# Nanobody mutations at the interface with a Bacteroidales monooxygenase

The target was an antibiotic biosynthesis monooxygenase from Bacteroidales, or possibly one domain of it. Its site spanned helices and strands, with hydrophobic side chains lying among glutamates and lysines.

Target sequence: MVRLNVSLITETEENAKKLEEVATELVAFSLRDKGCIDYDLYRSKTNNDRFLIIETWNSEEDLKAHSESDHFKRLVPEMEKLSKMTLEKFNF

Starting nanobody (VHH, 116 residues): EVQLVESGGGLVQAGGSLRLSCAASGSIGLILAVGWYRQAPGKQRVVVASIPVFEADKYSNSVKGRFTISRDNAKNTVYLQMNSLKPEDTAVYYCWLKTLRGAEYWGQGTQVTVSS

This is the structural model for those sequences.
Amino acid sequence: MVRLNVSLITETEENAKKLEEVATELVAFSLRDKGCIDYDLYRSKTNNDRFLIIETWNSEEDLKAHSESDHFKRLVPEMEKLSKMTLEKFNF
Amino acid sequence: EVQLVESGGGLVQAGGSLRLSCAASGSIGLILAVGWYRQAPGKQRVVVASIPVFEADKYSNSVKGRFTISRDNAKNTVYLQMNSLKPEDTAVYYCWLKTLRGAEYWGQGTQVTVSS
Repeated sequence: MVRLNVSLITETEENAKKLEEVATELVAFSLRDKGCIDYDLYRSKTNNDRFLIIETWNSEEDLKAHSESDHFKRLVPEMEKLSKMTLEKFNF
Repeated sequence: EVQLVESGGGLVQAGGSLRLSCAASGSIGLILAVGWYRQAPGKQRVVVASIPVFEADKYSNSVKGRFTISRDNAKNTVYLQMNSLKPEDTAVYYCWLKTLRGAEYWGQGTQVTVSS
């Protein structure tokens, strides 16, 4: 299985509110992708400019298909405009 | 702006090993892939190994089983462990990085020379 931890750090509360809207839509679509085991958005209670997306995929093949989806191609670039994104990938 | 700095190249006898490092610095967006290319004298630059974020690691057939690519995300560093080196591996090795927005970045290159 594959785990992704996606860190998103915003510079302004305006960007944070827009990020929540875009990322919430991404969560909704991603949960229906083949091989998606879990996918959710979190906002830190102790660091208000920090968000985390935690994703669990059944396989790298399913993760690749997700990265090629219309919702990924539409929404992830918008999230990159709104935040500094970094990614950690784990196989287990 | 992104800067890639390679190290670890040099002269080695056939059958030996080298470990290349590539340190990435600057304002890096979301990374889609990192990797190593090489260019032998008079030839085109070709892929050696890569780590695409959304796929399994890739190796050229000529290095599969001998070379291992790895990444340390905390240090923004990419490694190439080269074992069982052959004279045919002699080339300038370039670190490469591709971002979500399609930008590609290259290091200056490090010379690897494998003597018979």

All structures and binding effects described here were predicted by computation rather than measured. Residues are numbered sequentially along each chain, not by an antibody scheme.

In the starting model, Leu30 of CDR1 lay against target Met85 and Leu87. In CDR2, Val53 met target Leu87, Phe54 sat among Leu63, Ser67, Phe72 and Leu87, and Glu55 rested on Lys64. Leu100 of CDR3 covered target Val76 and Pro77. Each mutant was made from, and compared with, the best design so far, called the working design.

## L30E and R101E

The L30E, R101E mutant ranked far lower than the starting design and could not be placed reliably. Binder Leu30 had covered target Met85 and Leu87, while Arg101 had grazed Glu80 and Lys81. The glutamates probably put charge on a hydrophobic patch and close to the like-charged Glu80.

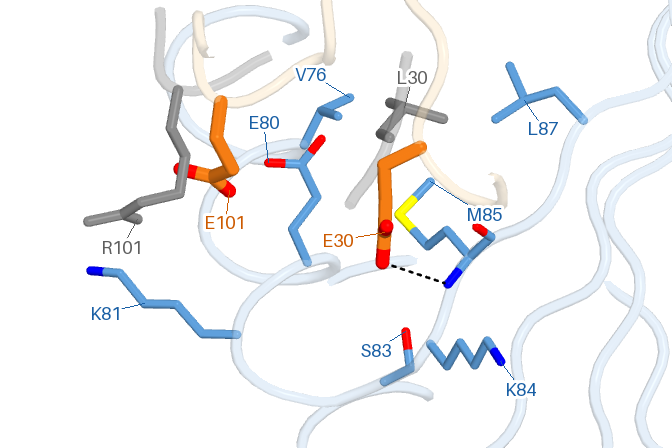
L30E and R101E near target Glu80, Lys81, Met85 and Leu87, with old side chains in gray, new ones in orange and target residues in blue. The close-ups each come from a single predicted structure, whose polar contacts are dashed; the discussion ignores those that don't recur across predictions.

## G29R and L100M

With G29R and L100M, predicted binding was weaker, and the pose was uncertain. Binder Gly29 had only brushed target Glu80, and Leu100 had rested on Val76 and Pro77. Any attraction between arginine and Glu80 apparently failed to offset the cost of introducing long, flexible side chains.

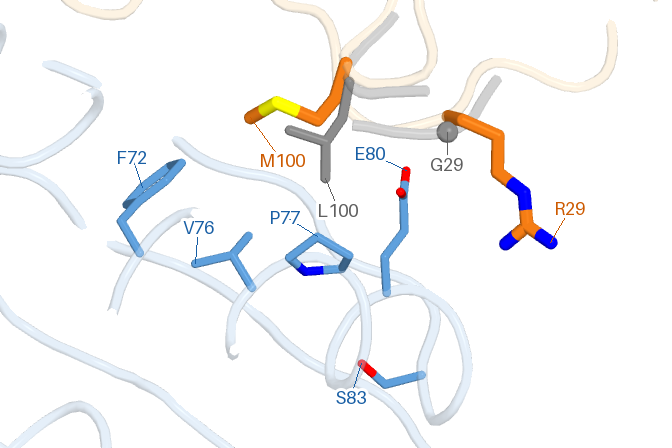
G29R and L100M beside target Phe72, Val76, Pro77 and Glu80.

## F54L and R101Q

Combining F54L with R101Q gave a mutant that underperformed in silico, with no dependable binding geometry. Leucine may have filled the space between target Leu63, Ser67, Phe72 and Leu87 less fully than the ring did, although the loss of the binder's positive charge near target Glu80 could also have mattered.

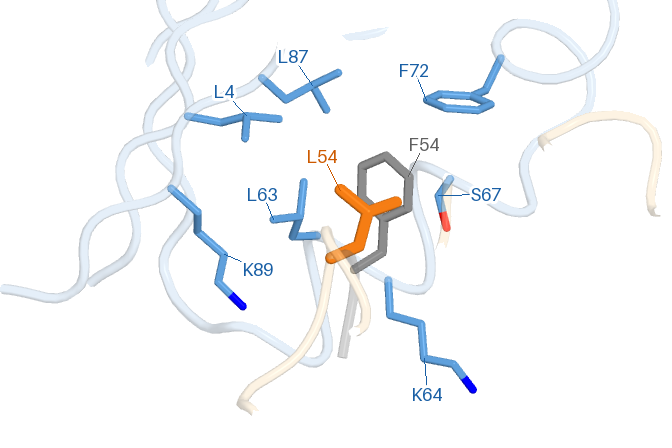
F54L among target Leu63, Ser67, Phe72 and Leu87.

## F54Q and A56H

F54Q with A56H ranked far worse, and its interface was unresolved. Glutamine offered a polar amide to the largely hydrophobic surface that had held binder Phe54, a likely mismatch. Histidine also added bulk where binder Ala56 had only just reached target Glu60.

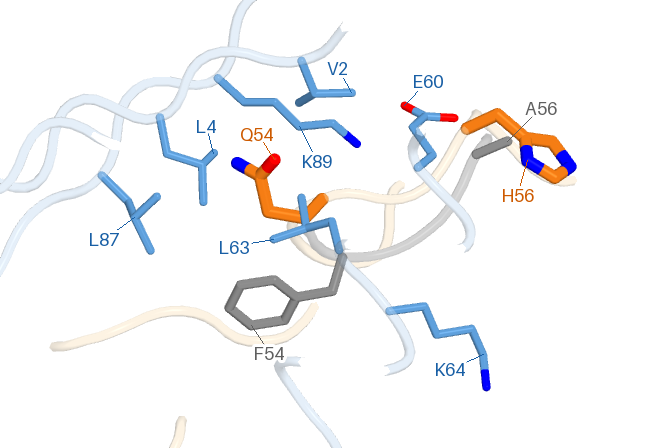
F54Q and A56H laid onto the earlier design's pose, near target Glu60, Leu63, Lys64 and Leu87.

## G29N and L100F

The mutant carrying G29N and L100F ranked higher and became the working design. Binder Asn29 lay against target Glu80 and hydrogen-bonded to the Met85 backbone. Phe100 kept leucine's contacts with target Val76 and Pro77 and extended to Phe72 and Glu80. Either the new amide or the broader ring could explain the gain.

Elsewhere, the backbone of binder Leu30 exchanged its hydrogen bond to target Glu80 for one to the Met85 backbone. Binder Phe54 gained a main-chain bond with target Lys64, and framework Asn73 met target Glu88.

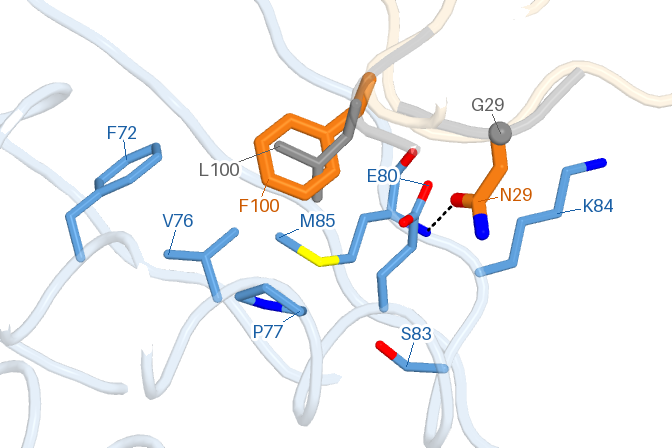
G29N and L100F with target Phe72, Val76, Pro77, Glu80 and Met85.

## V34M and F54W

Adding V34M and F54W made predicted binding stronger, and both were carried forward. Binder position 34 had no consistent target contact before or after. Trp54 retained phenylalanine's partners, target Leu63, Ser67, Phe72 and Leu87, and the backbone bond with Lys64. The larger indole may have filled this space better, but an indirect effect of Met34 could not be excluded.

Binder Asn29 also gained hydrogen bonds to the backbones of target Glu80 and Ser83, while Leu30 settled against Glu80 and lost its backbone bond with Met85.

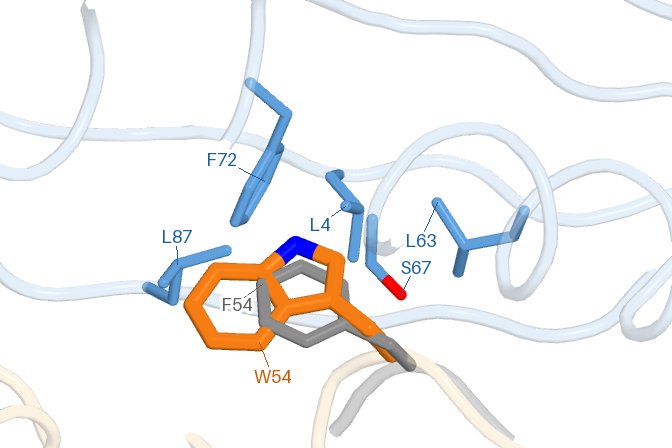
F54W among target Leu4, Leu63, Ser67, Phe72 and Leu87.

## P52H and V53A

P52H with V53A ranked far below the working design and yielded no trustworthy pose. Both original binder residues had hydrogen-bonded through their backbones to target Lys89, and Val53 had also touched Leu87. Replacing the rigid proline may have reshaped CDR2, while alanine offered less hydrophobic surface; this mutant could not separate the two effects.

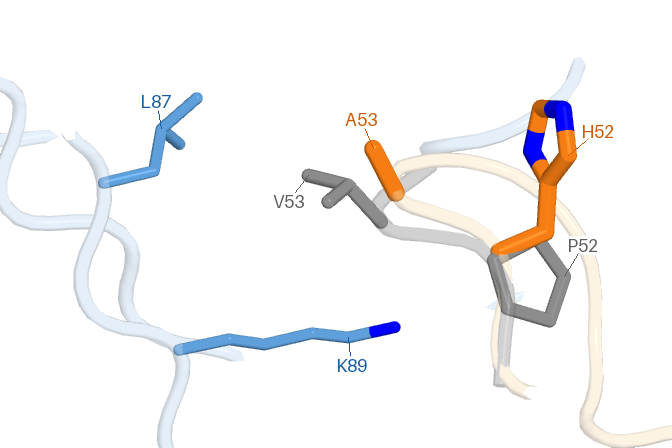
P52H and V53A superimposed on the earlier design's pose, beside target Leu87 and Lys89.

## I28Y and L30F

Predicted binding was much weaker after I28Y and L30F, and the new contacts could not be assigned. The backbone of binder Ile28 had bonded to target Lys84, and Leu30 had fitted against Glu80, Met85 and Leu87. Aromatic rings were perhaps too bulky for a loop running so close to the target strand.

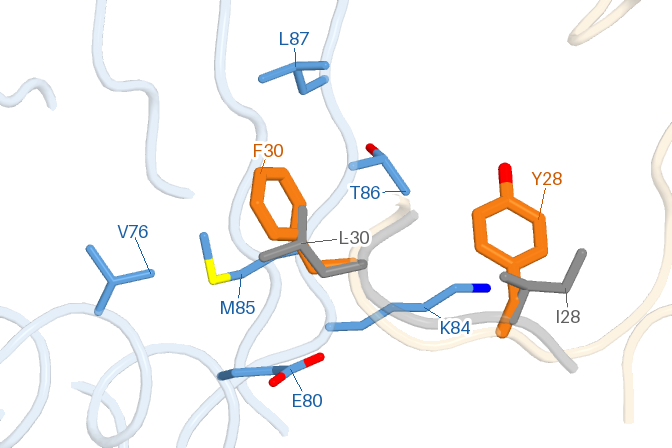
I28Y and L30F near target Glu80, Lys84, Met85 and Leu87.

## V53E and A56N

The V53E, A56N mutant underperformed by a wide margin in silico, leaving its orientation in doubt. Binder Val53 had contacted target Leu87, and Ala56 had rested on Glu60. A carboxylate probably suited Leu87 poorly despite the nearby Lys89, and asparagine may have crowded Glu60.

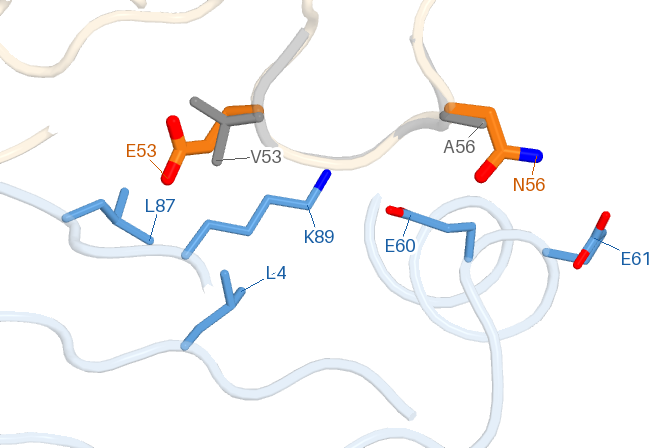
V53E and A56N laid onto the earlier design's pose, with target Glu60, Leu87 and Lys89.

## N29G and L30M

Together, N29G and L30M ranked far lower, with no reliable model of the complex. Glycine removed the binder amide that had bonded to target Glu80, Ser83 and Met85, which plausibly loosened CDR1. Methionine kept position 30 hydrophobic but lacked the branched shape that had met target Met85 and Leu87.

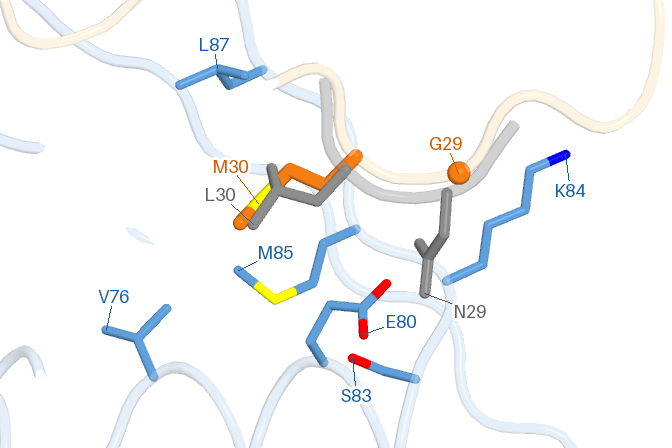
N29G and L30M beside target Glu80, Ser83, Met85 and Leu87.

## N29G and W54Y

Paired with W54Y, N29G ranked worse than the working design. Binder Gly29 lost the asparagine's hydrogen bonds and only skimmed target Glu80 and Met85, and Leu30 no longer lay against Glu80. Tyr54 kept target Leu63, Ser67 and Phe72 but lost Leu87 and the backbone bond with Lys64. Both loops gave up contacts, so either mutation could have contributed.

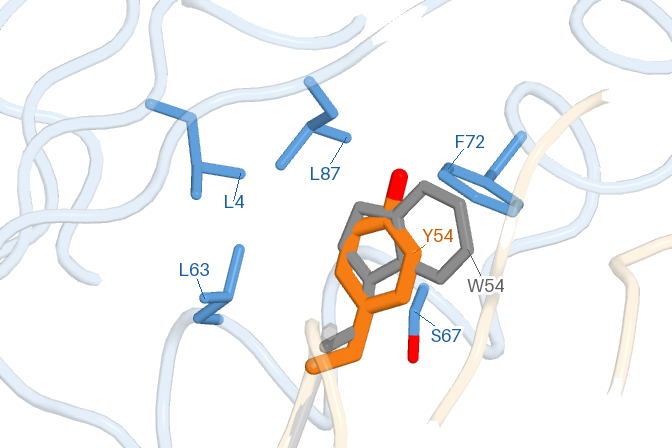
W54Y among target Leu63, Ser67, Phe72 and Leu87.

## L32N and V53A

The L32N, V53A mutant outperformed the working design in silico and replaced it. The contacts did not explain the gain. Neither leucine nor asparagine at binder position 32 engaged the target consistently, and Ala53 kept the backbone bond to target Lys89 while losing valine's contact with Leu87. That alanine was accepted here suggested P52H as the likelier cause of the earlier P52H, V53A result.

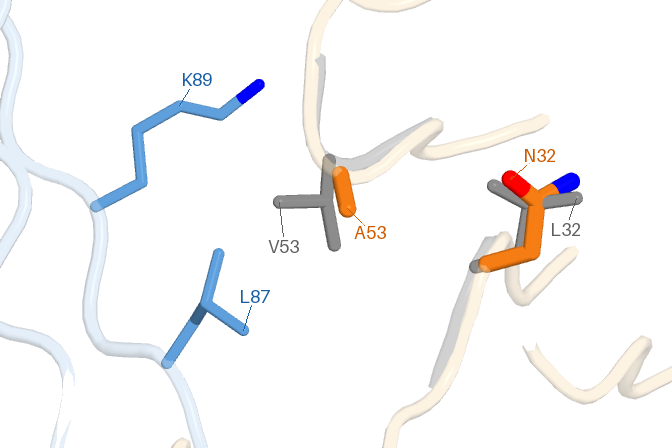
L32N and V53A, shown with target Leu87 and Lys89.

## I28D and N29F

I28D with N29F ranked far worse than the new working design and had no well-defined pose. Phenylalanine could not reproduce the side-chain hydrogen bonds of binder Asn29 to target Glu80, Ser83 and Met85. Ile28 had bonded to target Lys84 through its backbone, and a negative charge near that lysine evidently did not rescue the pair.

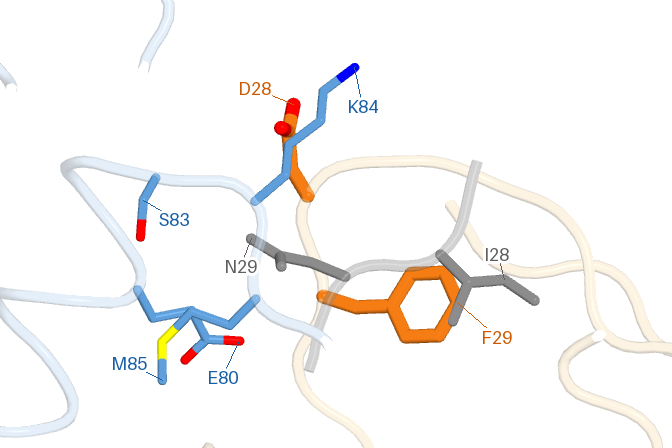
I28D and N29F near target Glu80, Ser83, Lys84 and Met85.

## N29G and W54F

Restoring two starting residues through N29G and W54F left predicted binding far weaker and the binder's placement unclear. The mutant lacked both the amide that had gripped the target backbone and the larger ring beside target Leu63 and Phe72. This was consistent with a role for binder Asn29 and Trp54 in the earlier gains, without isolating either.

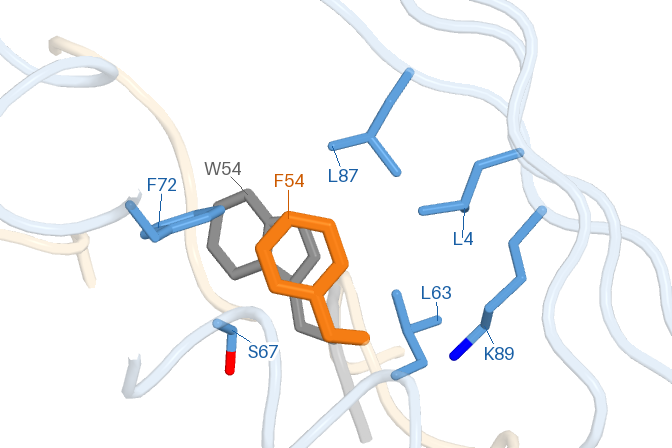
W54F beside target Leu63, Ser67, Phe72 and Leu87.

## A53E and W54Y

A53E and W54Y produced a mutant that ranked much lower and lacked a credible pose. As in the V53E mutant, glutamate may have been unwelcome near target Leu87. Tyrosine also replaced binder Trp54 with a smaller, hydroxyl-bearing ring, which had previously reached less of the target.

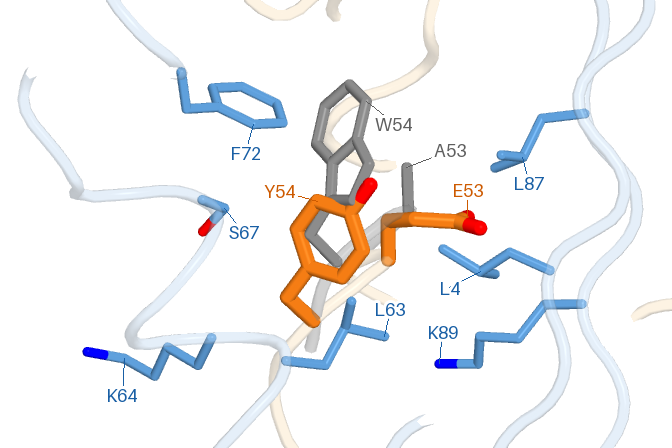
A53E and W54Y with target Leu63, Lys64, Phe72, Leu87 and Lys89.

## N29F and L30G

The N29F, L30G mutant strongly underperformed in silico, and its contacts remained undetermined. It removed both the hydrogen-bonding amide of binder Asn29 and the Leu30 side chain that had lain against target Glu80 and Met85. CDR1 probably lost its polar and hydrophobic footholds together.

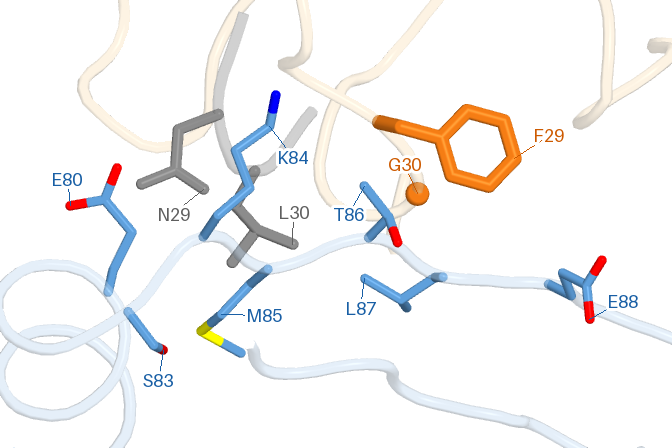
N29F and L30G overlaid on the earlier design's pose, near target Glu80, Ser83, Lys84 and Met85.

## W54Y and R101H

With W54Y and R101H, predicted binding was much weaker, and no clear arrangement emerged. In the working design, binder Arg101 lay against target Glu80 and formed a salt bridge with it. The shorter, mostly neutral histidine was unlikely to preserve that bridge, which may have compounded the loss of the indole at binder position 54.

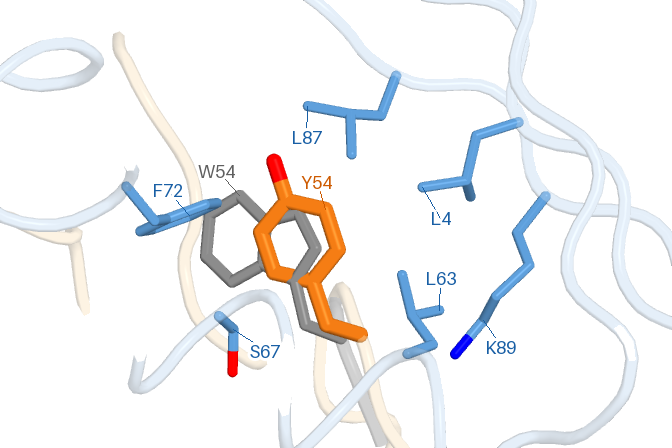
W54Y laid onto the earlier design's pose, among target Leu63, Ser67, Phe72 and Leu87.

## G29N, L32N, V34M, V53A, F54W and L100F combined

The best design overall carried these six mutations. It ranked far higher than the starting nanobody, and its interface was predicted with confidence.

Final sequence: EVQLVESGGGLVQAGGSLRLSCAASGSINLINAMGWYRQAPGKQRVVVASIPAWEADKYSNSVKGRFTISRDNAKNTVYLQMNSLKPEDTAVYYCWLKTFRGAEYWGQGTQVTVSS

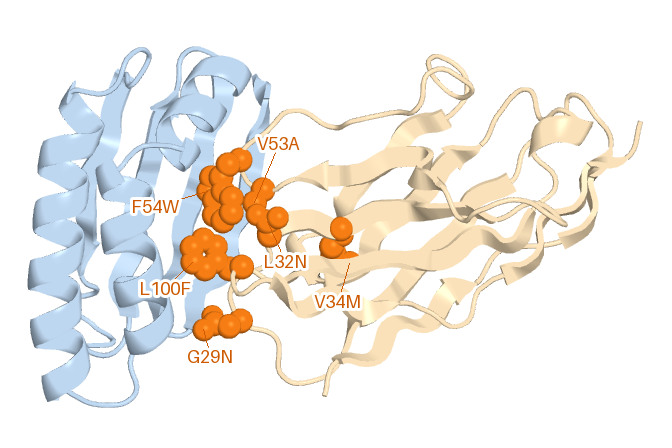
The whole final complex, with the target in pale blue, the binder in pale orange and side chains that differ from the start as orange spheres.

## What the predictions favored

The predictions favored aromatic binder residues on the target's hydrophobic surfaces: Trp54 against Leu63, Phe72 and Leu87, and Phe100 against Phe72, Val76 and Pro77. In CDR1, they favored a small amide, Asn29, bonding to the target backbone at Glu80, Ser83 and Met85, next to an aliphatic Leu30 over Met85. Binder Arg101 supplied a positive partner for target Glu80. In CDR2, Pro52, Ala53 and Glu55 held target Lys89 through their backbones, and small side chains suited positions 53 and 56.

The binder changes to avoid, as predicted, were smaller or more polar replacements for Trp54, glutamate at 53, glycine or bulky residues at 29, and the replacements tried for Ile28, Leu30, Pro52, Ala56 and Arg101. Because every mutant carried two mutations, these preferences at individual positions remained inferences.